The starting design is a 90-residue minibinder that lays its second strand alongside a strand of its target, an acyl-CoA thioester hydrolase from Halobacteria.

Target sequence: MSDDFEYETELQVRFADIDAMGHVNNATYATYLEQARVDYYADVLGVGLDDIDTVLVNLQIDYRHEITLDDETVTVAMGVTSIGESSVTVDYEVRAGDHVAATAETTQVYVDPDEGASRPLPETWVEKMEARRDE

Starting design: GRVLLFGTIFVDGEPVRTNVIEVPDVAVERFDEFLDTPRGRRYMRAFEALVRKALAEIRHEYGDRVSVTYEAQFLDDDVNLPLDPPLLAR

Predicted starting complex, target first:
């Protein structure tokens, strides 16, 4: 009944993403995940880049298939799996064409931009994330 | 500045897993001295432990076909430096 991935966004594969082997560089997958998080904050939370103050404390990418320029786009599916006091854990699926190119997990900690200390997630963010998961 | 620490695991030369952590508030010109601080050593130990756990899982299946690389990416400076975590994580 519940969907493991309640949010998707589509990103362009750019020429600059391609390494000498003709594939998207393995480090660029992290950039796709970051952009997907930015899109989620805007679309689901109504929060822009200037208000996103998080630190990535964990990222794991499991590569399953290369991505090439001919794929043109990737779809990043996101599912929030855990909401802590100050942290959010997200699962991802990076899709290109008819295959899964990678699965991933990130944990972000919400921080005070001036002090760098963790701070509790805004209650409205928690409510919106939970509402999105229940759709 | 922001620094991302990448540990990438390869099987037969193909990447299979990357683990990343962010080290906040470290400039590229201060990274060497940061590594010699208690905070720096704690970050490097945690990072190495994370990658070592992933490596153990993958080596269980693939044995000697497995390799790993480490690097630091300084986003504000667009600089990538290879790391030698056994020397840095001690």
């Amino acid at each position: 009944m519940s969907d493991d991935f309640e949010y998707e966004t589509e990103l362009q594969v750019r020429f600059a993403d391609i390494d000498a082997m003709g594939h998207v560089n393995n480090a660029t997958y992290a950039t796709y995940l970051e952009q997907a998080r930015v899109d989620y904050y805007a679309d689901v939370l109504g929060v822009g880049l200037d208000d996103i103050d998080t630190v990535l404390v964990n990222l794991q990418i499991d590569y399953r298939h290369e991505i090439t320029l001919d794929d043109e786009t990737v779809t990043v599916a996101m599912g929030v799996t855990s909401i802590g006091e100050s942290s959010v854990t997200v699962d991802y699926e990076v899709r290109a064409g008819d295959h899964v190119a990678a699965t991933a997990e990130t944990t972000q900690v919400y921080v005070d931009p001036d002090e760098g200390a963790s701070r509790p997630l805004p209650e409205t963010w928690v409510e919106k994330m939970e509402a999105r998961r229940d759709e | 500045g922001r620094v991302l620490l990448f540990g990438t695991i390869f099987v037969d030369g193909e990447p299979v897993r990357t683990n990343v952590i962010e080290v906040p508030d470290v400039a590229v010109e201060r990274f060497d001295e940061f590594l010699d601080t208690p905070r720096g050593r704690r970050y490097m130990r945690a990072f190495e432990a994370l990658v070592r756990k992933a490596l153990a899982e993958i080596r269980h299946e693939y044995g000697d076909r497995v390799s790993v690389t480490y690097e630091a990416q300084f986003l504000d400076d667009d600089v990538n430096l290879p790391l030698d975590p056994p020397l840095l994580a001690r």

Binder residues V16, T18, V20 and E22 form backbone hydrogen bonds with target Y63, I61, L59 and L56, respectively. All structures and effects here are computed, not measured, with each ranking reflecting a model's assessment of the interface. Each mutant builds on the incumbent, the best design so far. Residues are the binder's unless marked as the target's.

## Mutant 1

Problem: What do R2K and F6I do on the first strand?

Solution: The ranking hardly moves, and the incumbent stays. Lysine loses arginine's salt bridge to target E34 and only grazes target T54, while isoleucine gives up the packing against target A27. Neither contact seems essential here.

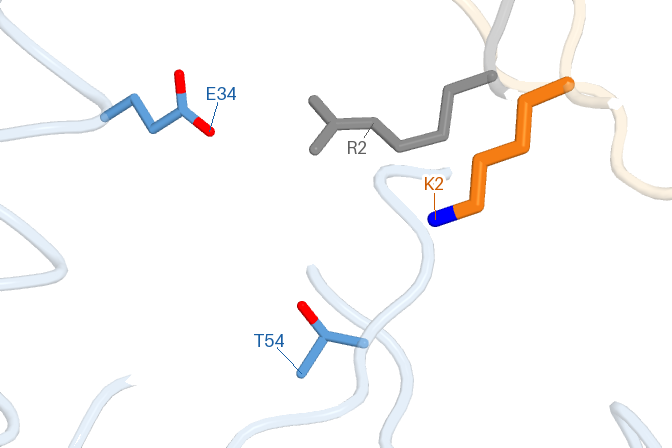
R2K with target E34 and T54, showing the old side chain in gray, the new in orange and the target's residues in blue. These views use one predicted model apiece and draw its polar contacts as dashes; the text follows the consensus of the predictions, so the two can differ.

## Mutant 2

Problem: How do two larger strand residues, F10W and E22Y, fare?

Solution: They rank far worse. F10 only brushes target N26, whereas E22 packs against target V55 and L56. The model cannot place this mutant reliably, so the cause remains uncertain.

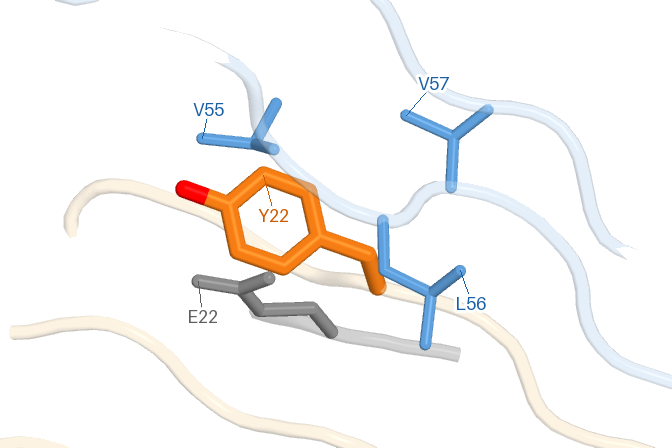
E22Y with target V55, L56 and V57.

## Mutant 3

Problem: What follows from P24I on the second strand and L50S on the second helix?

Solution: A large predicted loss. The rigid proline resting on target V55 is gone, as is the hydrophobic leucine near target N58. No trustworthy pose shows which matters.

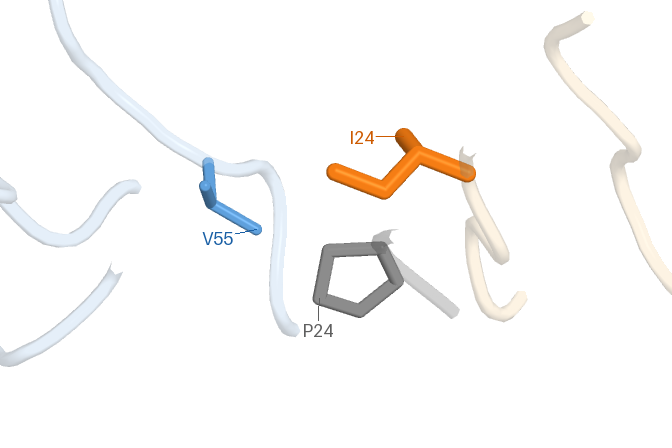
P24I with target V55.

## Mutant 4

Problem: Where do the strand substitutions F6M and T18S rank?

Solution: Higher, making this the incumbent. Serine lacks threonine's methyl but keeps the backbone bond to target I61, plus the hydrogen bond and packing with target Y63. Methionine touches target A27 more lightly than phenylalanine. These contacts do not explain the gain.

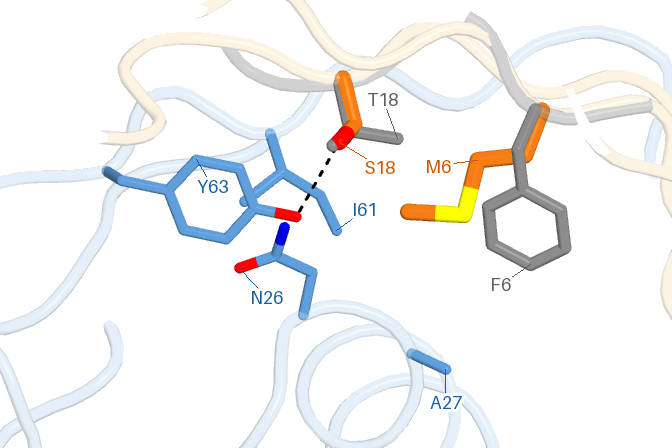
T18S and F6M with target N26, A27, I61 and Y63.

## Mutant 5

Problem: What happens when R2H and E14R alter the strands' charges?

Solution: The mutant ranks lower. Histidine, shorter and mostly neutral, loses the salt bridge to target E34, and position 14 makes no lasting contact either way. Mutant 1 loses that bridge harmlessly, so it is an incomplete explanation.

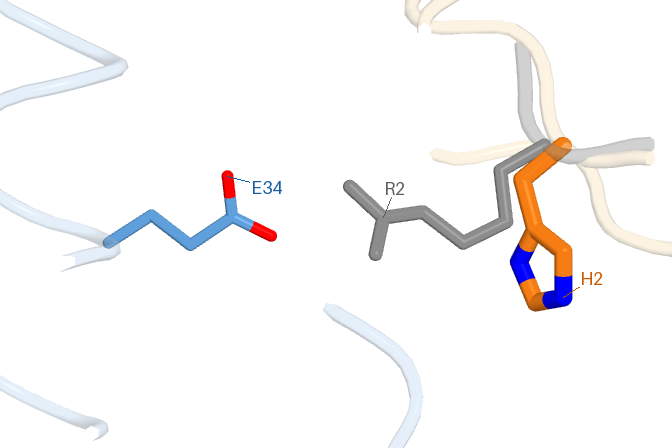
R2H with target E34.

## Mutant 6

Problem: Do the hydrophobic swaps V16F and L81I matter?

Solution: They are predicted to be harmless, but are not kept. Position 16 bonds to target Y63 through its backbone, which phenylalanine can do too. Position 81, on the fourth strand, stays off the interface.

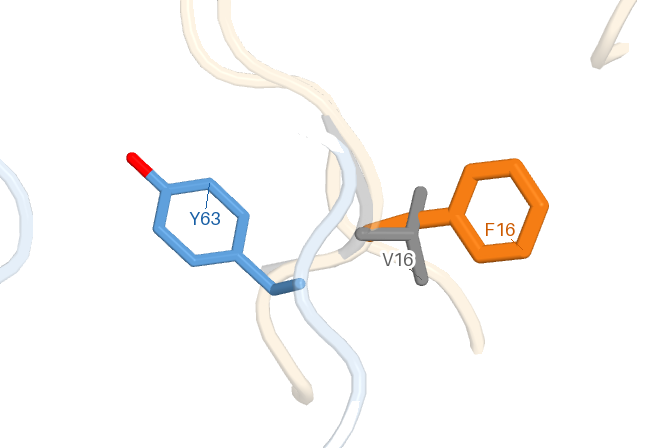
V16F with target Y63.

## Mutant 7

Problem: How does the second strand respond to V20E and I21R?

Solution: By the model, the design is far less likely to bind. Contacts with target L59 and V57 persist, arginine adds a hydrogen bond to the latter's backbone, and L50 settles against target N58. The cost of burying charges against hydrophobic residues may outweigh these additions.

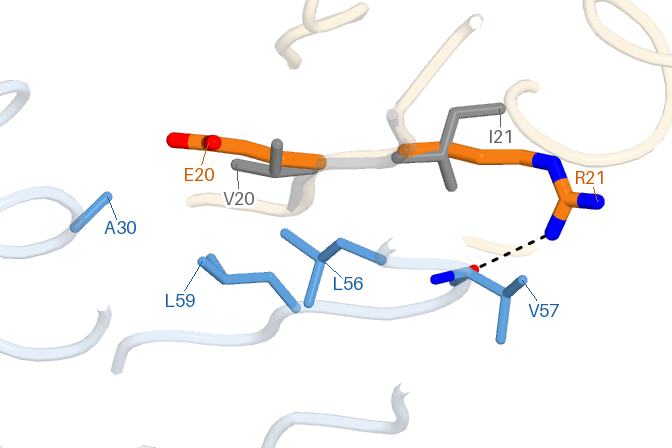
V20E and I21R with target A30, L56, V57 and L59.

## Mutant 8

Problem: What comes of the reversal S18T, paired with Q73H on the third strand?

Solution: The pair ranks worse. Threonine makes the same contacts as serine, while position 73 shifts its light touch from target A27 to target T31. With mutant 4, this suggests a preference for serine, though neither isolates it.

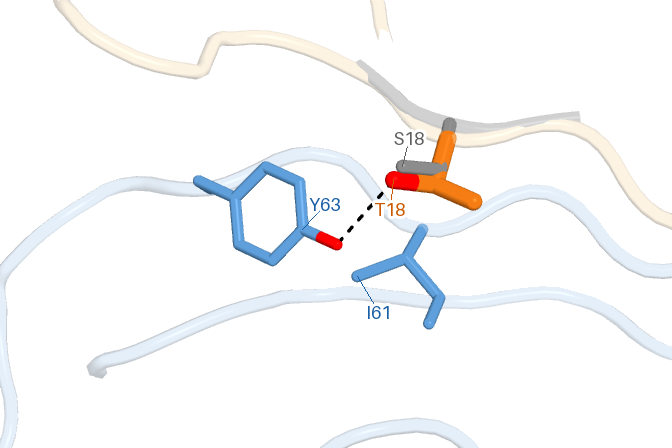
S18T with target I61 and Y63.

## Mutant 9

Problem: What about S18H and I21V, both on the second strand?

Solution: The predicted loss is large, and the pose is uncertain. Histidine may be too bulky for serine's place beside target I61 and Y63, and valine offers target V57 less surface than isoleucine.

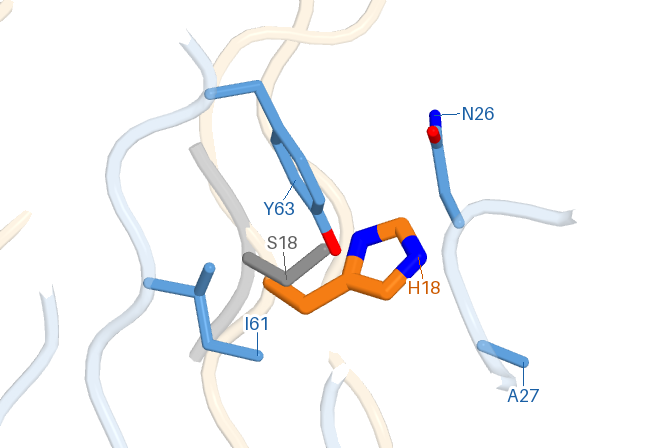
S18H with target N26, A27, I61 and Y63.

## Mutant 10

Problem: How do L50R in the helix and L75F in a loop compare with the incumbent?

Solution: They are predicted to be harmful. Where leucine skims target V57 and N58, arginine hydrogen-bonds to both and packs against the latter. Position 75 still just reaches target E34. Perhaps the new bonds cannot repay the removal of a charge from water.

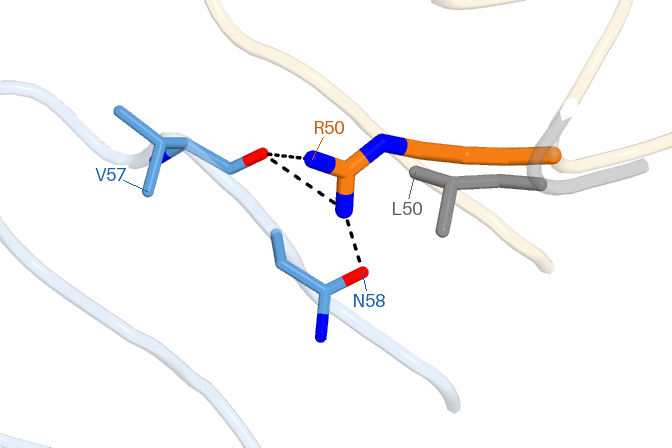
L50R with target V57 and N58.

## Mutant 11

Problem: What is the effect of R17M with L50F?

Solution: The design ranks far lower. Methionine still lies against target Q60 but cannot form arginine's salt bridge to target D62. That is a plausible cause, although phenylalanine's new packing against target N58 and L59 could also be unfavorable.

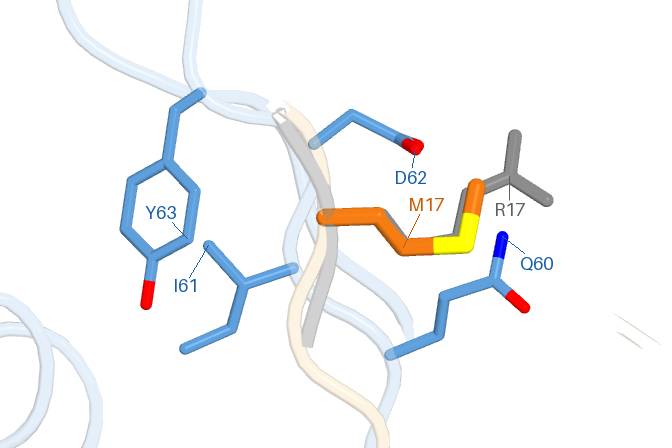
R17M with target Q60, I61, D62 and Y63.

## Mutant 12

Problem: Do the new charges of V16R and Q73E shift the ranking?

Solution: Hardly, so the incumbent stands. The backbone bond to target Y63 and the faint contact with target A27 both survive. Again, the side chain at position 16 seems to matter little.

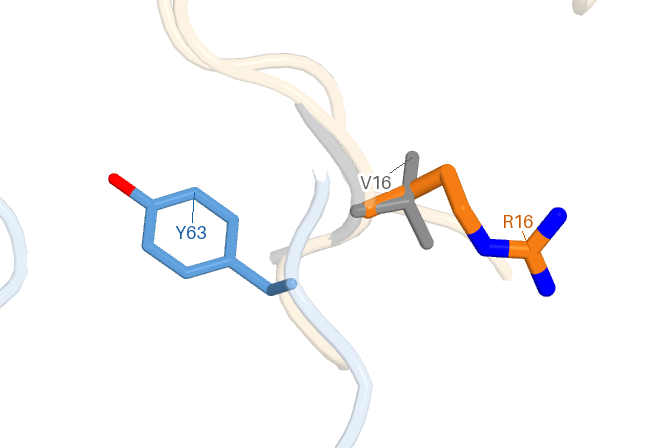
V16R with target Y63.

## Mutant 13

Problem: How does A54S on the second helix combine with Q73F?

Solution: The mutant ranks better and becomes the incumbent. Phenylalanine packs against target A27, which glutamine only grazes. Serine brushes target Q60, while N19 loses its hydrogen bond to that residue. The added hydrophobic packing may explain the gain, but neither substitution is tested alone.

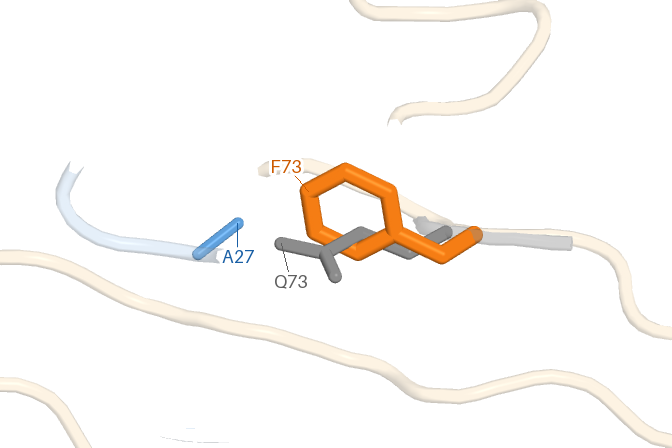
Q73F with target A27.

## Mutant 14

Problem: Where do S18H and L50Q leave the design?

Solution: Far less likely to bind, by the model, and without a dependable pose. Crowding near target Y63 would fit both S18H mutants, but every mutant replacing L50 also ranks lower.

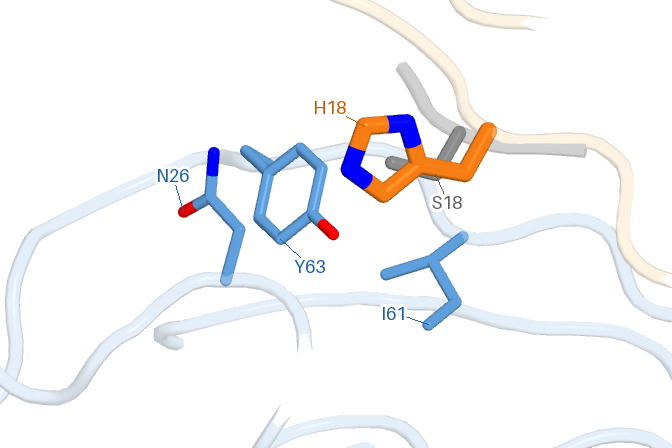
S18H with target N26, I61 and Y63.

## Mutant 15

Problem: What do S54H and the loop substitution L83Y bring?

Solution: They rank much worse. H54 and N19 both gain hydrogen bonds to target Q60, but position 83 loses its packing against target T31, as does I21 against target V57. Trading nonpolar packing for polar bonds may be a poor exchange here.

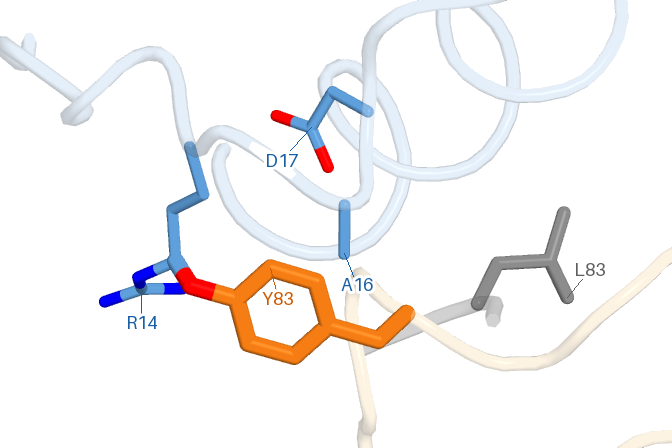
L83Y with target R14, A16 and D17, the old binder laid onto the new pose.

## Mutant 16

Problem: How do E48Y in the helix and L75P in a loop fare?

Solution: They are predicted to be helpful and are kept. Neither position contacts the target steadily, before or after, though N19 regains its hydrogen bond to target Q60. Proline might stiffen the loop, but the contacts offer no direct explanation.

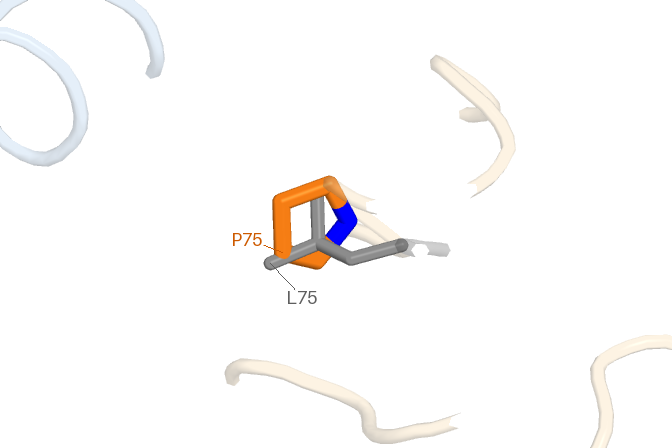
L75P, the old binder laid onto the new pose, with no target residue close enough to draw.

## What this target wants

The best design is mutant 16, carrying F6M, T18S, E48Y, A54S, Q73F and L75P. It ranks far better than the start, and its interface is confidently predicted.

Final design: GRVLLMGTIFVDGEPVRSNVIEVPDVAVERFDEFLDTPRGRRYMRAFYALVRKSLAEIRHEYGDRVSVTYEAFFPDDDVNLPLDPPLLAR

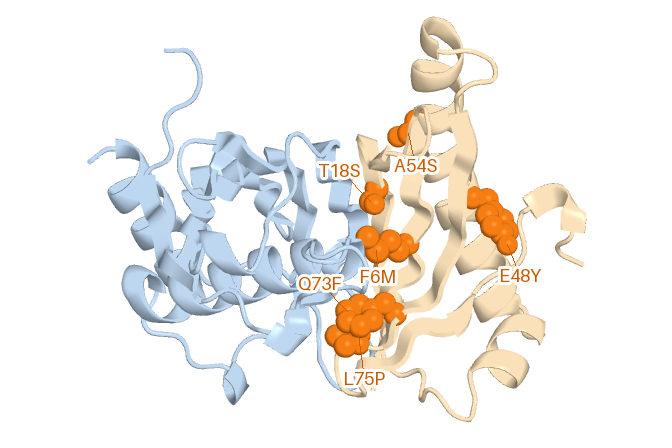
The final complex, with the target pale blue, the binder pale orange and side chains that differ from the start as orange spheres.

The predictions favor a binder strand paired with the target's through the backbones of positions 16, 18, 20 and 22. Along it, they favor a small hydroxyl side chain at 18 beside target Y63, a positive charge at 17 opposite target D62, and hydrophobic residues at 20 and 21 against target L59 and V57. E22 and P24 cover target V55, while position 16 tolerates varied side chains. Beyond the strand, the best design sets nonpolar M6 and F73 against target A27 and retains L50.

Because the substitutions come in pairs, each preference is an inference. With that caution, the predictions argue against histidine at 18, charges at 20 and 21, replacing L50, and giving up nonpolar packing for extra hydrogen bonds.